# A nanobody against L antigen family member 3

The starting nanobody lay across a mostly helical face of L antigen family member 3, from Flustrina. No experiments were involved: all structures and binding outcomes here were computational predictions.

Target sequence: MSMDLTATSKPLLTANVCIPFFTDKDAEIAYNTLRVDKEPPRGGCVKTLSVEGKNLNISYTATDPKKLRVGINSFMDSLTLVIETIQMFGGSIDT

Starting nanobody: QVQLQESGGGLVQAGGSLRLSCAASGRTSSLNAMGWFRQAPGKEREFVTAIWIASGYTNYADSVKGRFTISRDNAKNTAYLQMNSLKPEDTAVYYCAGVSLSLGSGRKLSRYWGQGTQVTVSS

Modelled complex:
Amino acid sequence: MSMDLTATSKPLLTANVCIPFFTDKDAEIAYNTLRVDKEPPRGGCVKTLSVEGKNLNISYTATDPKKLRVGINSFMDSLTLVIETIQMFGGSIDT
Amino acid sequence: QVQLQESGGGLVQAGGSLRLSCAASGRTSSLNAMGWFRQAPGKEREFVTAIWIASGYTNYADSVKGRFTISRDNAKNTAYLQMNSLKPEDTAVYYCAGVSLSLGSGRKLSRYWGQGTQVTVSS
């Protein structure tokens, strides 16, 4: 028996966001702050967060476009607060 | 809510050292970052340094890099600012700051300020 026999035919939808910061330190701060957020799963919506150099990368995967939009909007709202905090504490965009 | 209490300010000769403390009380487990700002007479409040509590990452204003060090005692919920090689231009009121982020439902950024402590560096 194969695990493939239980797979659904629903397409997986993906959204990828890359947020460049001026420094790798600011990107790391944002990553460490956002990755510890304990949001409950929203059925078929998976968030993958990573950092490479100055870039914060997020990938959302969902089977439902509405859940994808909700997940992205929620992330963007959280990111806005994190960026405000980084800027308050001398972030690289404004001093 | 969080209350911040500064201590350790005073008068010091140029080239000297001081250590400031900022004790946090209340809902301190909600804090994401703590830091220090300063305001000299007739100037705008400016960023000095901060520490991000979960990661331990620090940031410093260019004017204090290499001379000032921020640290934190997790058990006491206290941030420290070690100020070495002090200059007259470091003279200011130093304010402790704290930030709490709620990133779940009811997303909120809360900012907390201490009362300020005077640091005076004479030449």

Numbering is sequential along each chain, without an antibody scheme. Target F89, in a loop, sat among binder A33, F37, F47, A50 and V99. In CDR2, W52 and Y57 covered target I29, while N59 hydrogen-bonded to the target backbone at F89 and G90. CDR3 laid L101 against target L81 and V82, and L103 against target L34, D37 and S78. Its R107 and R111 formed salt bridges with target D77 and E84, respectively.

Each candidate was compared with the parent sequence, the best design up to that point.

## Y57T+R111D

With Y57T+R111D, predicted binding stayed about level. In CDR2, threonine kept the tyrosine's contact with target I29 and exchanged E28 for K25. In CDR3, aspartate lost the salt bridge to target E84 and only grazed M88. Added contacts from binder L103 and L109 may have compensated. The parent sequence stayed.

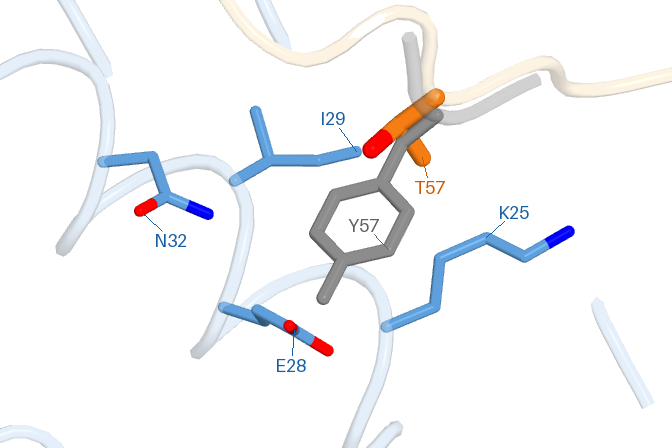
Y57T beside target K25, E28, I29 and N32, with the old side chain gray, the new one orange and target residues blue. Throughout, dashed lines are the polar contacts of just the one model drawn; a bond that most other predictions lack is treated as absent in the text.

## G35V+R107Y

G35V+R107Y greatly weakened predicted binding, and the candidate could not be placed reliably. G35 in CDR1 had skimmed target F89, while R107 had bonded to target S74, D77 and S78. Crowding by valine or loss of the positive charge could have been responsible.

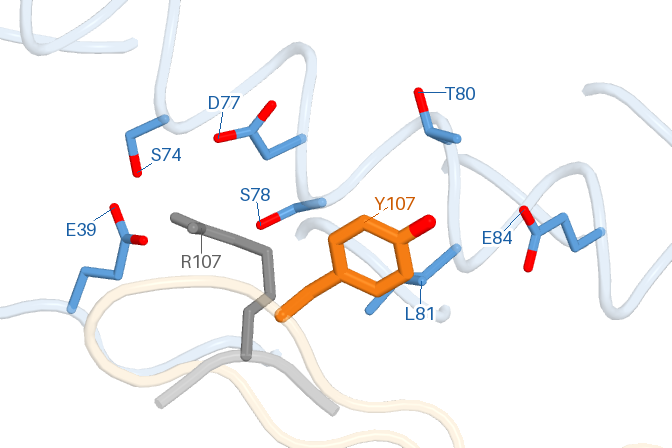
R107Y laid onto the parent's pose, near target E39, S74, D77, S78 and L81.

## L101I

The binder with L101I was a stronger predicted hit. Leucine had touched target L81 and V82; isoleucine kept V82 and reached T33 and T85 instead of L81. Both are hydrophobic and equal in size, so branching nearer the backbone probably suited this surface better. This became the parent sequence.

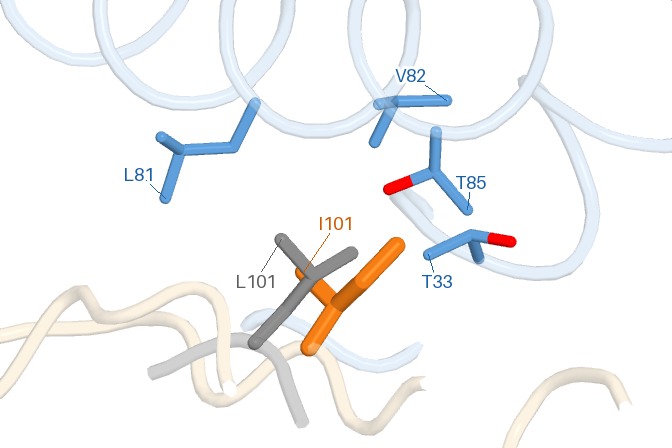
L101I among target T33, L81, V82 and T85.

## I101T

In a word, the prediction for I101T was worse. Threonine touched only target L81, giving up T33, V82 and T85. The pose shifted, with CDR2 gaining contacts while framework F37 and F47 lost target M88 and F89, respectively. Threonine branches like isoleucine, so hydrophobic bulk apparently mattered too.

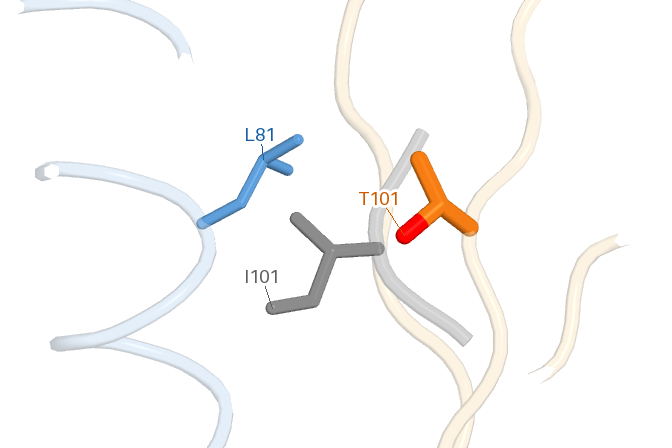
I101T beside target L81, with the old binder laid onto the new pose.

## R107T+L109M

Making R107T+L109M in CDR3 gave poorer predicted binding. Threonine still hydrogen-bonded to target S78 but no longer reached S74 or D77, and methionine traded leucine's contact with target L81 for T85. The shorter, uncharged residue at 107 was a plausible cause, though it was not tested alone.

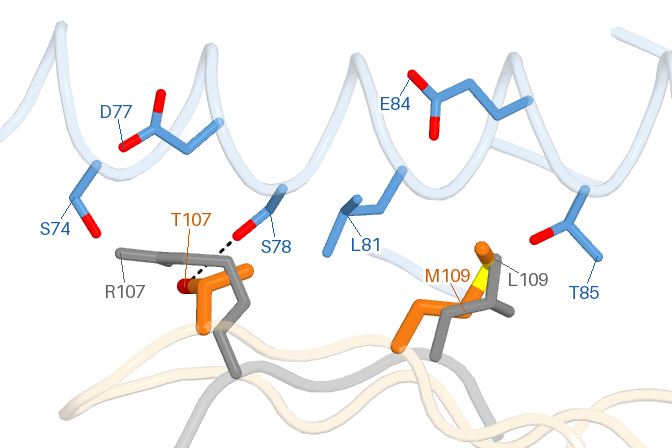
R107T+L109M along target S74, D77, S78, L81, E84 and T85.

## A33I+R107S

All told, A33I+R107S was predicted to bind far more weakly. In CDR1, isoleucine added target T85 to alanine's contact with F89. Serine kept the hydrogen bond to target S78 but lost the one to S74. Binder Y57 and V99 also shed contacts, so crowding at 33 may have compounded a looser hold at 107.

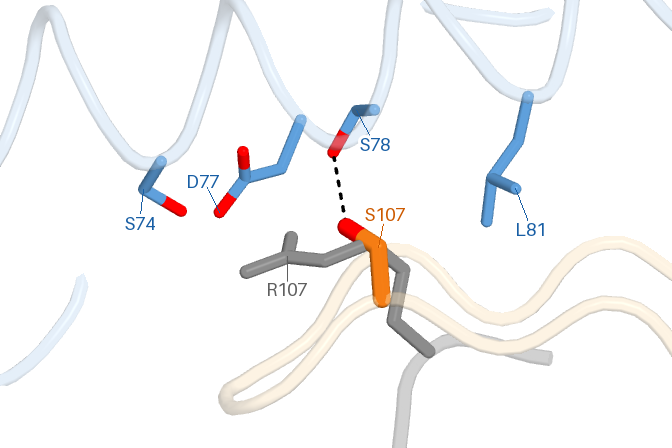
R107S beside target S74, D77, S78 and L81.

## W52R

With W52R, predicted binding deteriorated sharply and no dependable pose emerged. The tryptophan had covered target I29, T85 and I86, a largely nonpolar patch that probably could not accommodate a charge in place of the ring.

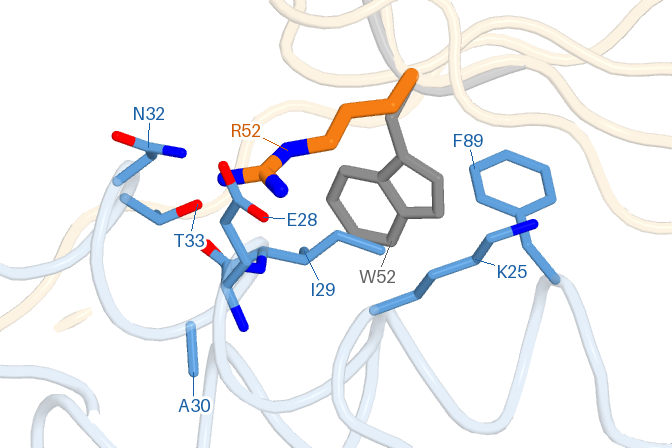
W52R laid onto the parent's pose, near target K25, E28, I29, T33 and F89.

## I101L+L103F

I101L+L103F roughly preserved predicted binding. Leucine at 101 returned to target L81 and V82, while phenylalanine kept the contacts of L103 and added V82. Since leucine at 101 had done less well on its own, the larger ring may have made up the difference. Neither change was retained.

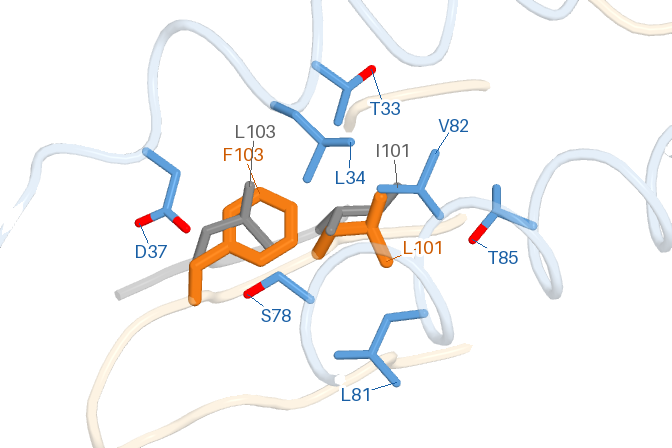
I101L+L103F against target T33, L34, D37, S78, L81, V82 and T85.

## A33F

The A33F binder was a weaker predicted hit. Alanine had touched only target F89, whereas phenylalanine also reached I29 and T85. As with isoleucine here, added contact came with a poorer result, suggesting little spare room beside F89.

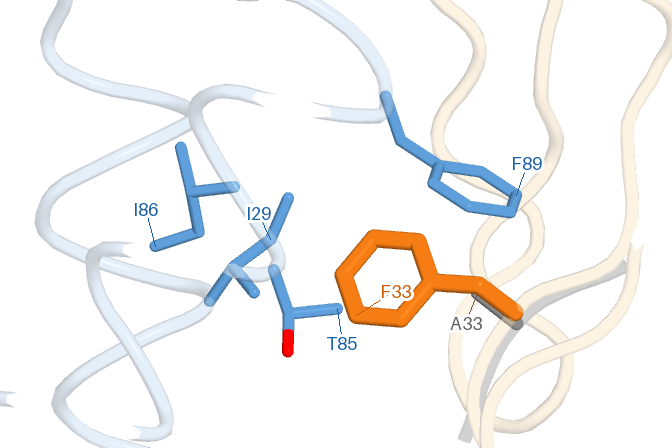
A33F among target I29, T85, I86 and F89.

## W52F+Y57V

The computed verdict on W52F+Y57V was neutral. Phenylalanine held the tryptophan's patch and added target F89. Valine still met target K25, E28 and I29, without the hydrogen bond tyrosine made to E28 in this parent. A smaller aromatic at 52 thus seemed adequate, but the parent sequence stood.

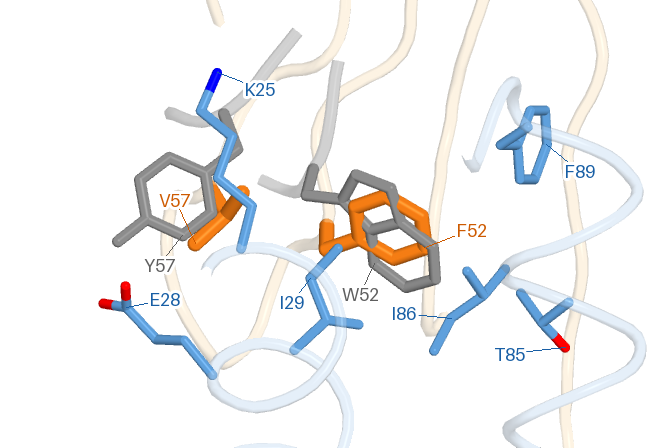
W52F+Y57V against target K25, E28, I29, T85, I86 and F89.

## N59S

Once N59S was made, the binder was expected to bind less well. Asparagine only brushed target F89 and G90 in this parent, whereas serine hydrogen-bonded to the F89 backbone. The contacts did not explain the loss.

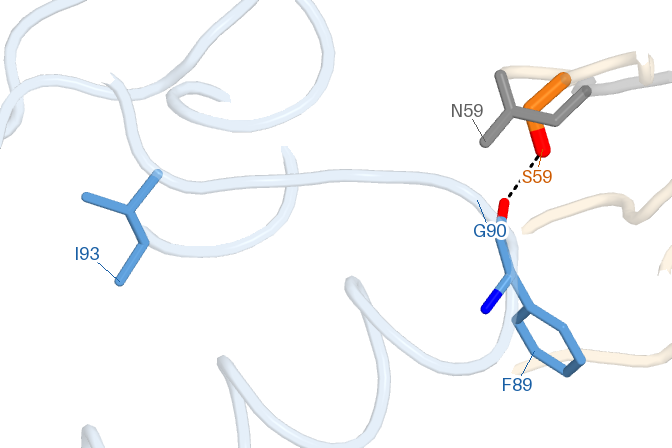
N59S beside target F89, G90 and I93.

## G35R+A97S

Overall, G35R+A97S bound much more weakly in the prediction. Arginine pressed against target F89, while serine in CDR3 lost alanine's faint contact with M88 and F89. Framework F37 let go of both those target residues. A large, charged side chain probably disrupted this nonpolar pocket, though serine may have contributed.

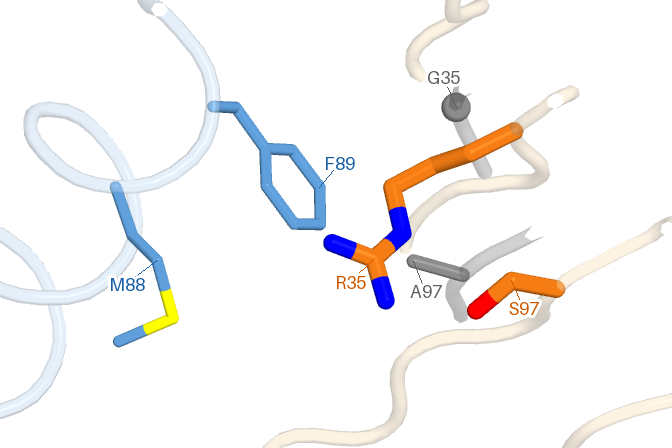
G35R+A97S near target M88 and F89.

## S102V+R107V

With S102V+R107V, predicted binding declined. In CDR3, S102 had grazed target L81, and its replacement made no lasting contact. Valine at 107 touched only L81 and could not replace arginine's hydrogen bonds to target S74 and S78, a likely cost.

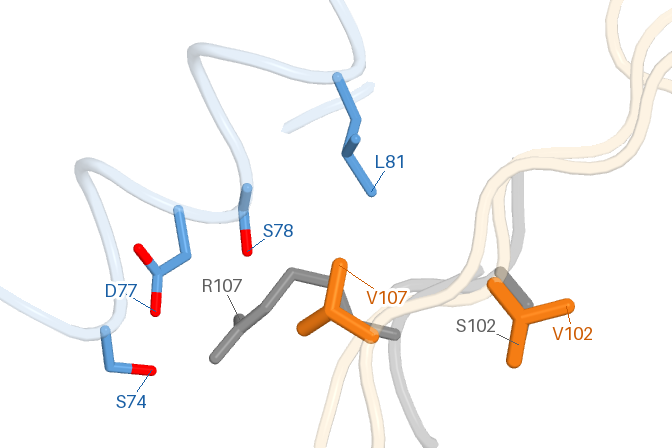
S102V+R107V near target S74, D77, S78 and L81.

## V99A+R107K

V99A+R107K strengthened predicted binding. In CDR3, alanine kept target F89 but gave up valine's contacts with T85 and M88, while binder L109 gained E84 and T85. Lysine hydrogen-bonded to target S74 and S78, stayed against D77 and added a salt bridge to E39. A long, positive side chain appeared to suit this acidic, polar patch, but neither change could be credited alone. Both entered the parent sequence.

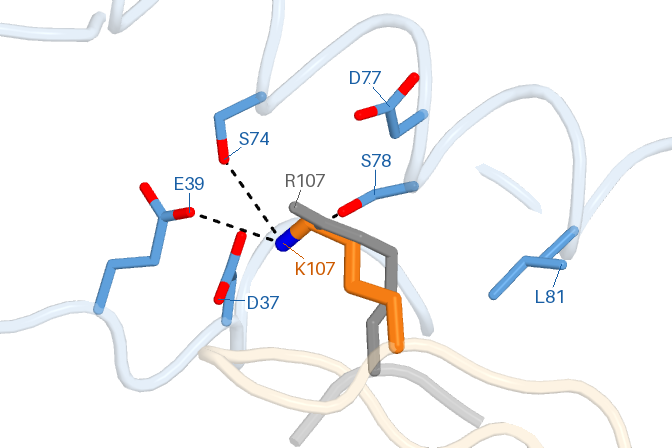
R107K among target D37, E39, S74, D77, S78 and L81.

## Y57L+R111K

The Y57L+R111K binder was a comparable predicted hit. Leucine covered target K25, E28 and I29 as tyrosine had. Lysine at 111 kept target M88 but lost the E84 salt bridge, and the bridge from K107 to target E39 also disappeared. Neither bridge therefore looked indispensable. The parent sequence was kept.

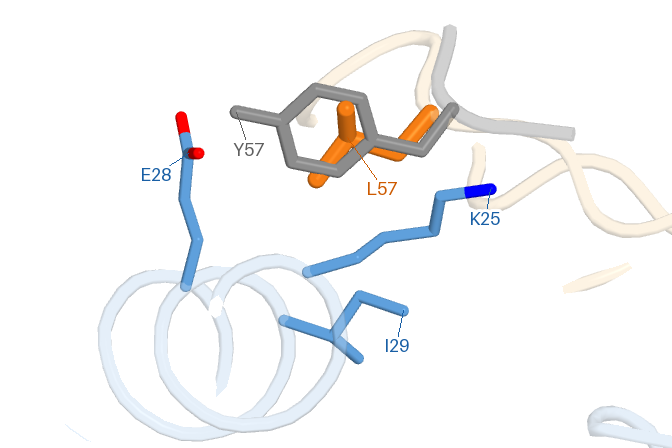
Y57L against target K25, E28 and I29.

## I101L+R111D

I101L+R111D came out worse in the prediction. Leucine touched target L81, V82 and T85, just as isoleucine did in this parent. Aspartate kept target M88 but replaced the E84 salt bridge with a like charge, and binder L103, K107 and L109 each lost a contact. Both changes had been tolerated in other pairs, so context apparently mattered.

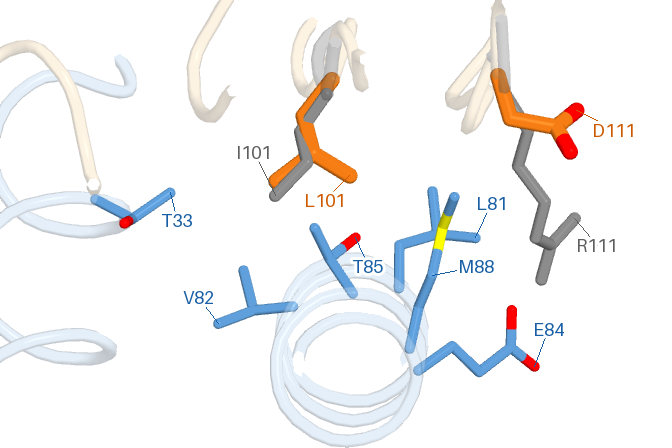
I101L+R111D along target T33, L81, V82, E84, T85 and M88.

## A50L+Y57P

Taken together, A50L+Y57P in CDR2 gave far weaker predicted binding, with no trustworthy placement. A50 had bordered target F89, and Y57 had covered target K25, E28 and I29. Leucine may have overfilled the pocket, or proline may have distorted the backbone.

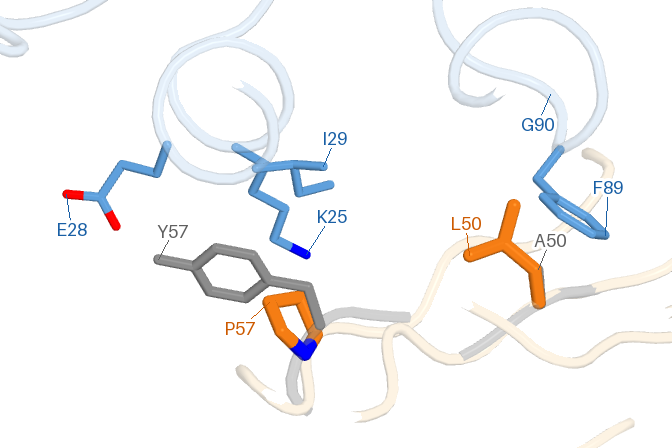
A50L+Y57P laid onto the parent's pose, near target K25, E28, I29, F89 and G90.

## What the target wants from a binder

The best design carried V99A, L101I and R107K. It was predicted to bind better than the start, with moderate confidence in its interface.

Final nanobody: QVQLQESGGGLVQAGGSLRLSCAASGRTSSLNAMGWFRQAPGKEREFVTAIWIASGYTNYADSVKGRFTISRDNAKNTAYLQMNSLKPEDTAVYYCAGASISLGSGKKLSRYWGQGTQVTVSS

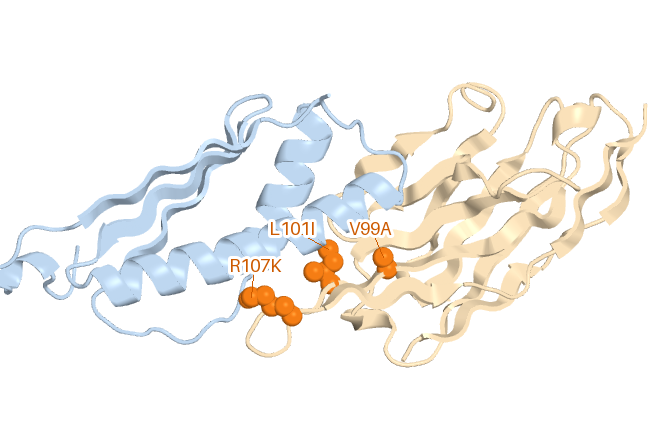
The final complex, with the target pale blue, the binder pale orange and the changed side chains as orange spheres.

The predictions favored a pocket for target F89 built from binder F37 and F47 and small residues at 33, 35, 50 and 99, with F37 and W113 against target M88. Every candidate that enlarged 33, 35 or 50 fared worse, although only A33F was tested alone.

On the helices, they favored an aromatic at binder 52 over target I29, T85 and I86, isoleucine at 101 against target V82 and T85, and leucine or phenylalanine at 103. Binder 107 did best as lysine or arginine near target S74, D77 and S78, on the evidence of paired changes. Asparagine beat serine at 59, while 57 and 111 were more permissive.

The main things to avoid, by these predictions, were added bulk around target F89, arginine at binder 52, a small polar residue at 101, loss of the long positive side chain at 107, and possibly proline at 57.